The target is a DUF3795 domain-containing protein.

Target sequence: MNKKSPIKPILIAYCGMNCAICFGYLRKKNKCPGCRSRKNISKPNSCYKCKIVVCSKRNTNGYKFCFSCGRHCLRLKQLDKRYRTKYNMSMLENLADIKRLGIKKFVKNEIKRWTCKKCGGTICVHKKYCYSCGK

Starting nanobody, numbered sequentially along the chain: QVQLVESGGGLVRTGGSLRLSCAASGSTFYPFRMKWYRQAPGLQREWIATIYLDGSTDYASSVEGRFTGSRENEETVYLYLNNLEPEDTAVYYCEVRLGGPYGRYWGQGTQVTVSS

Here is the predicted structure of the unmutated complex.
Amino acid sequence: MNKKSPIKPILIAYCGMNCAICFGYLRKKNKCPGCRSRKNISKPNSCYKCKIVVCSKRNTNGYKFCFSCGRHCLRLKQLDKRYRTKYNMSMLENLADIKRLGIKKFVKNEIKRWTCKKCGGTICVHKKYCYSCGK
Amino acid sequence: QVQLVESGGGLVRTGGSLRLSCAASGSTFYPFRMKWYRQAPGLQREWIATIYLDGSTDYASSVEGRFTGSRENEETVYLYLNNLEPEDTAVYYCEVRLGGPYGRYWGQGTQVTVSS
């Protein structure tokens, strides 16, 4: 049984979202490739043309994360509010942690945060149970 | 079900020290972030320390240098209160953020009283 976590630096989006715990990434069919992927097949419509992914300021300046922008745009605030209130996960907290810790240490913490203690599987942010064992 | 057990409060003289502890149990999710707060009479609850999963810490300016947080393991943290002053008198609360979709959990608090 392979319990290796799918959480990797490339799956941490510009906005601080951890794509590896998203239902679209974890599902067995039509898997989303992550926000940083150029492949748009299997991305939800809201992710395909997300204003953060297509943001010209971020792209032109080569920012790897929105904290380098120096402000929080409306789209980032809206995403953060939705995830804070519906899923107990904050993009802004993630961005602050990445800035403070660096991406390597942040990913190590995310692996522990989103690993099920019972089975070692990855917890989906959109579900109230471990996606692997159903607990 | 999740249980938080805080301990270590008590009465101490000015300049004294205490060690508070907070242990979380009963969850299938790792407690990835644990924080200490305090609430003095008539005041709002105040953040004082964060202990991250990797053992690193952040402190409020009001306690930095006097209070030290540490992580025993993934479920247990300590807060060392040194050079206590009467203004440190408060109920001290532990807050845990569990992994997964669960929110924040609070302990019942432990009273710290600093006498002159």

All structures and effects described here come from computational prediction, not from measurement.

What does F32W/Y52W/D58V do to the starting nanobody?

It is expected to enhance affinity greatly, and the result becomes the working design. In CDR2, Y52 only grazes the target, whereas W52 lies against target D97, L101 and N109, and the binder's L53 and D54 gain hydrogen bonds to N109. V58 keeps contact with target R100 but gives up a salt bridge, while W32 in CDR1 rests on target R113 as F32 did. The broader ring at 52 plausibly seats CDR2 better, though no mutation is tested alone.

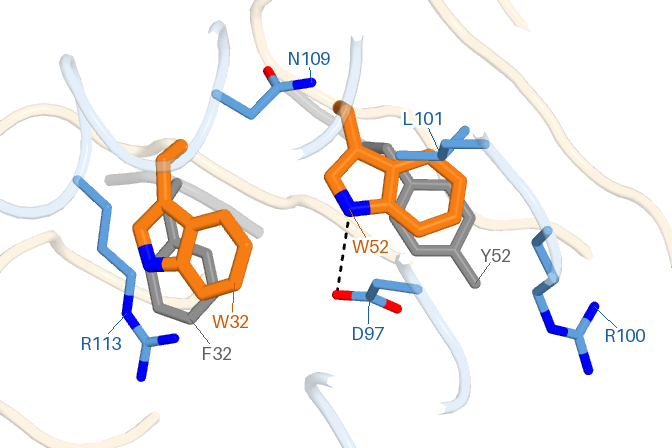
Y52W and F32W beside target D97, L101, N109 and R113, with old side chains gray, new ones orange and target residues blue. Here and below, any dashes link polar atoms that lie close in one sampled model; the description keeps to bonds found in a majority of the models.

How does F29T/R33H/S56D fare?

The calculation strongly disfavors it and finds no reliable binding pose. In the working design, CDR1's F29 sits against target I123, R33 forms salt bridges with target E93 and D97, and CDR2's S56 hardly participates. Histidine is shorter than arginine and mostly neutral, so losing those bridges is one likely cause.

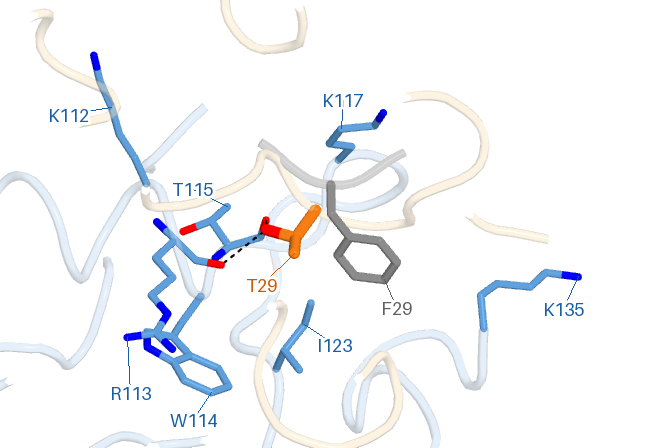
F29T with nearby target residues, including K117, I123 and K135.

What about R33Y alone?

This design comes out far behind in the prediction, with its placement uncertain. Tyrosine can donate a hydrogen bond but offers no positive charge to target E93 and D97, which suggests that this acidic pair needs a cationic partner.

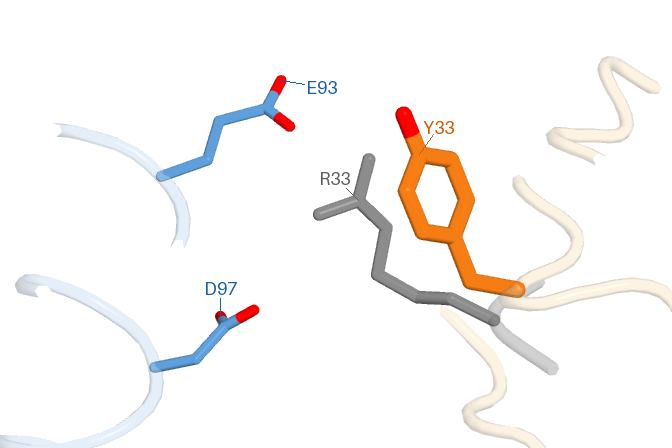
R33Y beside target E93 and D97.

What follows from D54E/G99D/Y102K?

A large reduction in affinity is expected. In CDR2, E54 still touches target K108 and N109 but lacks the hydrogen bonds D54 makes to N109. In CDR3, D99 gains a salt bridge to target R113, while K102 loses the tyrosine's hydrogen bond to the backbone of target K128. The binder also shifts, and its Y30 and E74 lose contact with target K112. The new charge pair apparently cannot offset these losses.

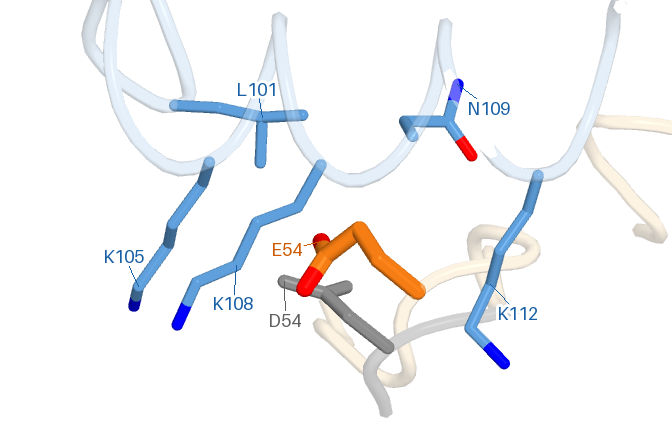
D54E near target K105, K108, N109 and K112.

How does the prediction respond to S56E/G99W/P101I?

The design is heavily disfavored, and no dependable pose emerges. The binder's S56 and G99 have only marginal contacts beforehand, while P101 leans on target K128 and makes a backbone hydrogen bond to target N88. A bulky tryptophan and the loss of proline's constraint could distort CDR3, but the cause remains unclear.

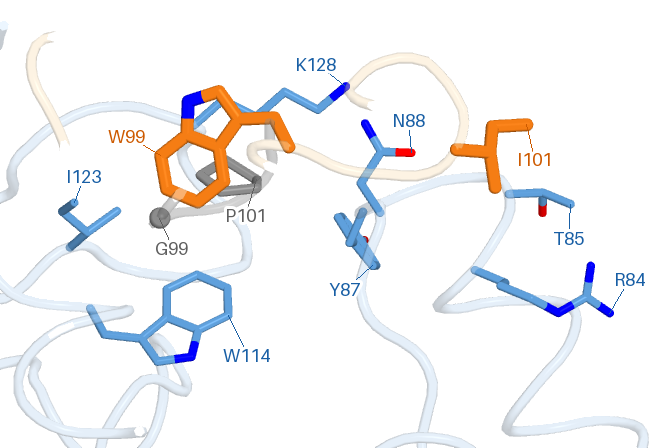
G99W and P101I overlaid on the working design's pose, near target N88, W114 and K128.

What happens with R33K/R97K/G99P?

Predicted affinity is about unchanged, so the working design stays. K33 preserves the salt bridges to target E93 and D97, and K97 in CDR3 keeps the one to E93. P99 adds contact with target W114, while the backbone hydrogen bonds of CDR3 rearrange. Lysine seems able to supply the charge needed at 33, although gains and losses could be cancelling.

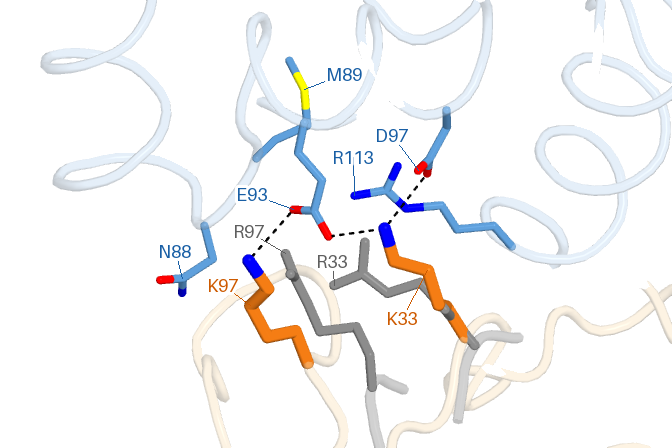
R33K and R97K with target N88, E93, D97 and R113.

And R33P?

It is expected to reduce affinity sharply, and the binder can no longer be placed reliably. Proline cannot form the salt bridges to target E93 and D97, and it may also strain the backbone. Together with the tyrosine and lysine designs, this points to positive charge as the requirement here.

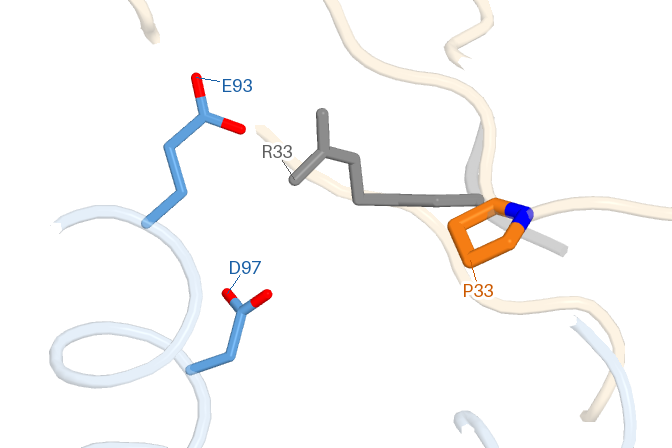
R33P next to target E93 and D97.

Where does S56Y/Y102S/G103Y land?

It falls far behind in the prediction, without a convincing pose. Serine at 102 probably cannot reach the backbone of target K128 as tyrosine does. The binder's S56 and G103 only brush the target, and large rings there may crowd the interface or reshape the loops. These effects cannot be separated.

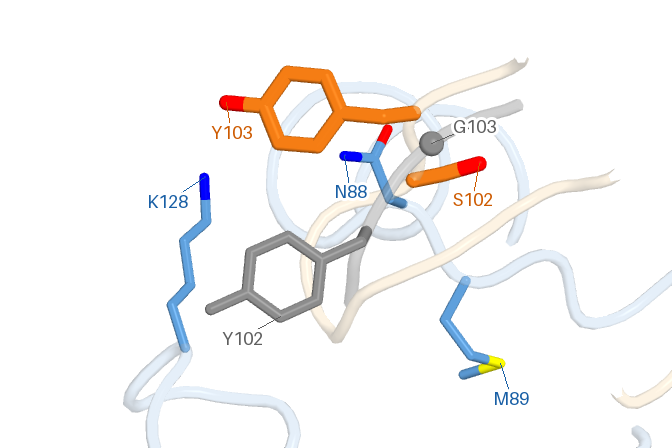
Y102S and G103Y overlaid on the working design's pose, near target N88, M89 and K128.

What is the effect of T28Y/W32Q/W52K?

The calculation disfavors it by a wide margin and leaves the pose unresolved. The design removes the rings that cover target R113 and the target patch of D97, L101 and N109. Flexible polar side chains are probably poor substitutes for those flat surfaces. T28 bonds to target K117 through its backbone, so the role of its replacement is harder to judge.

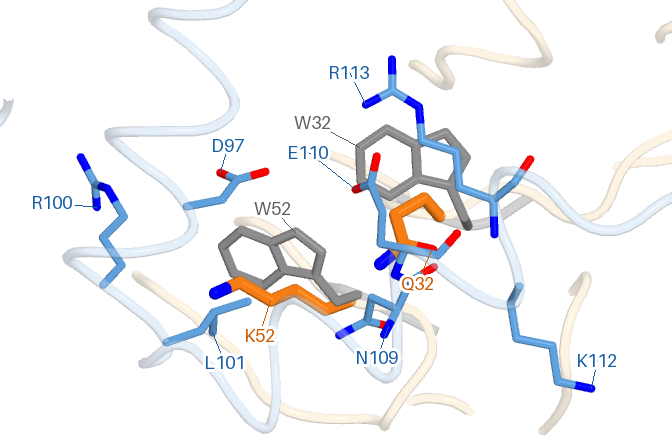
W52K and W32Q overlaid on the working design's pose, with target D97, L101, N109 and R113.

Does S27R make a difference?

It comes out roughly level in the prediction and is not kept. Like serine, arginine at this CDR1 position only skims the target around K117. The binder's G26 gains a backbone hydrogen bond to that lysine, with no evident benefit.

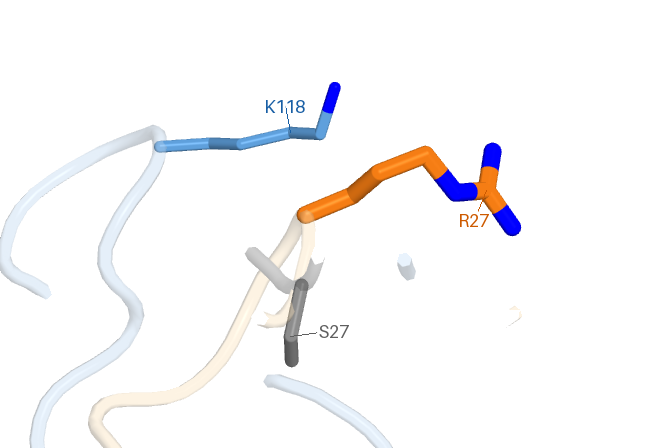
S27R near target K118.

How does Y30D/R97T/G99E compare?

Affinity is expected to drop steeply, and no trustworthy pose is found. The binder gives up Y30, whose ring lies across target K112, T115 and K117, and R97, which bonds to target E93 and the backbone of N88. Glutamate at 99 could in principle pair with target R113, but adding acids near a basic surface apparently does not compensate.

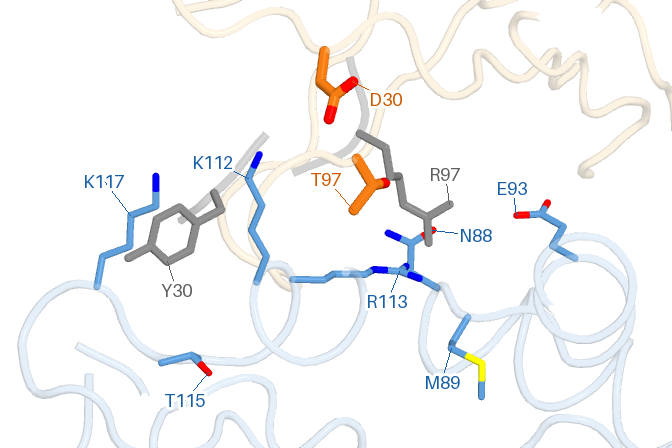
R97T and Y30D with target N88, E93, K112, T115 and K117.

What does F29Y change?

It is favored by the calculation and joins the working design. The ring still rests on target I123, and the added hydroxyl forms a hydrogen bond to the backbone of target K135. The gain belongs to this single mutation, probably because it adds a polar contact without sacrificing hydrophobic packing.

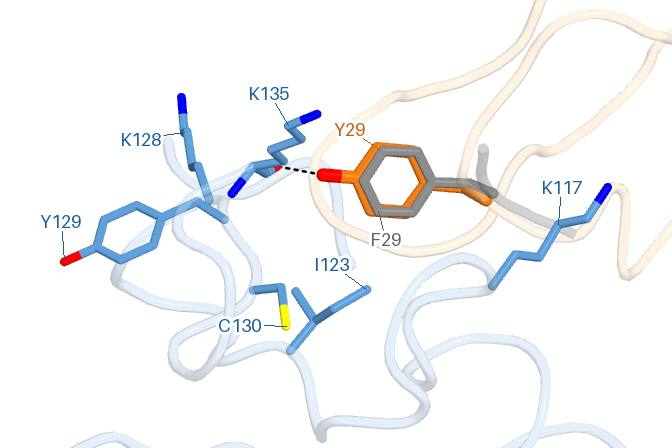
F29Y among target I123, C130 and K135.

What comes of T28D/G99A/P101K?

This combination comes out ahead in the prediction and is carried forward. D28 retains the backbone hydrogen bond to target K117 and now touches K118. A99 fits its methyl group against target R113 and W114, and K101 pairs backbone to backbone with target K128. The binder's L98, G100 and Y102 gain backbone hydrogen bonds to target N88, while R97 loses its salt bridge to target E93 and G100 its bond to target R113. A better seated CDR3 may explain the gain, but no one mutation can take the credit.

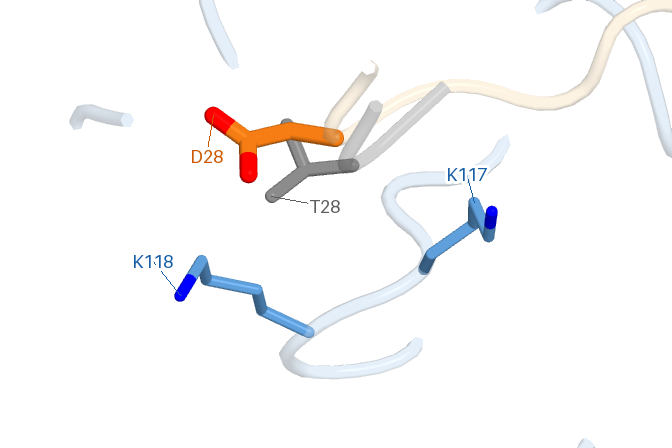
T28D beside target K117 and K118.

What does the calculation make of D54S?

It strongly disfavors the mutation. D54 nestles against target K108 and N109 and hydrogen-bonds to the latter, whereas S54 has only a glancing contact with target K117 in a shifted pose. The binder's R97 regains its salt bridge, but D28 loses its backbone bond and Y30 parts from target K112 and T115. Since the earlier design containing E54 also shifts, aspartate's particular length and shape may help hold the binder in register.

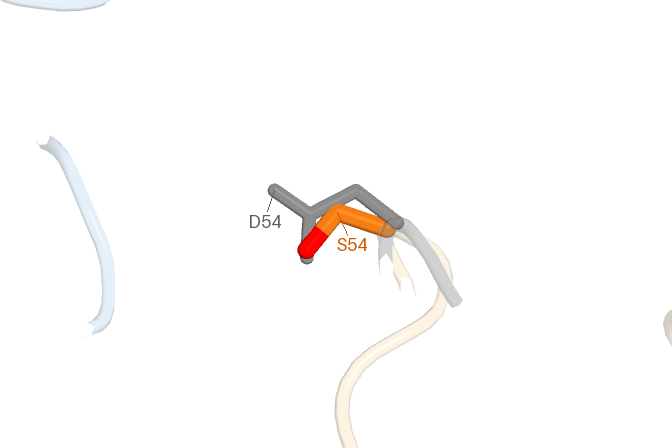
D54S with the working design overlaid on the new pose and no target residue near enough to draw.

How does R33I/L53F/R97Y turn out?

It is expected to reduce affinity greatly, with no clear pose. Isoleucine removes the charge facing target E93 and D97, the likeliest cause given the other mutations at 33. Phenylalanine may also fit poorly where L53 meets target K112, while the binder's R97 has little contact left to lose.

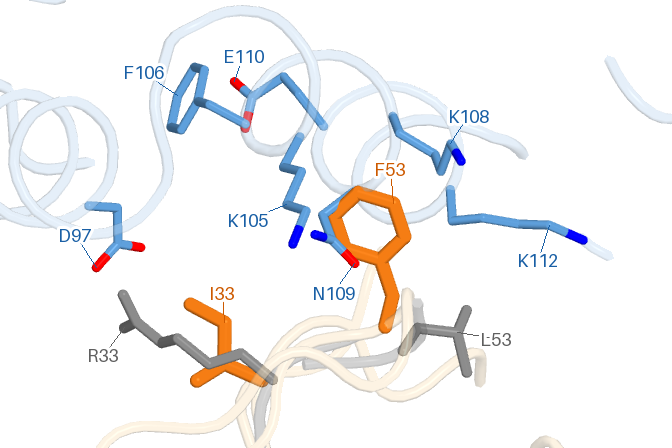
L53F and R33I overlaid on the working design's pose, near target D97, N109 and K112.

The best design overall carries T28D/F29Y/F32W/Y52W/D58V/G99A/P101K. It comes out far ahead of the starting nanobody in the prediction, with a confidently modelled interface.

Final sequence: QVQLVESGGGLVRTGGSLRLSCAASGSDYYPWRMKWYRQAPGLQREWIATIWLDGSTVYASSVEGRFTGSRENEETVYLYLNNLEPEDTAVYYCEVRLAGKYGRYWGQGTQVTVSS

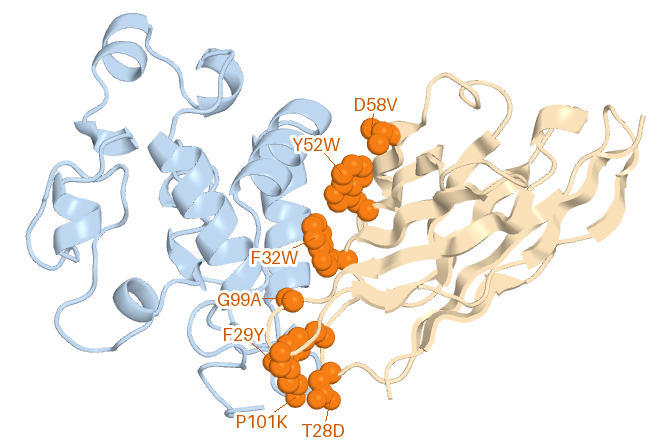
The whole final complex, with the target pale blue, the binder pale orange and side chains that differ from the start as orange spheres.

What does this target want from a binder?

The predictions favor a positive side chain at binder position 33, facing target E93 and D97. They also favor designs with aromatic rings across the site: Y29 on target I123 with its hydroxyl reaching K135, Y30 across target K112, T115 and K117, W32 on target R113, and W52 on target D97, L101 and N109. Aspartate at 54 suits target N109, and the framework's E74 and E75 pair with target K112 and K117. In CDR3, the favored arrangement has a small residue at 99 and a backbone able to bond with target N88 and K128.

The predictions argue against removing the charge at 33 or replacing D54. Less certainly, because those mutations come in groups, they also argue against swapping the interface rings for polar side chains or putting bulky or acidic residues at 99.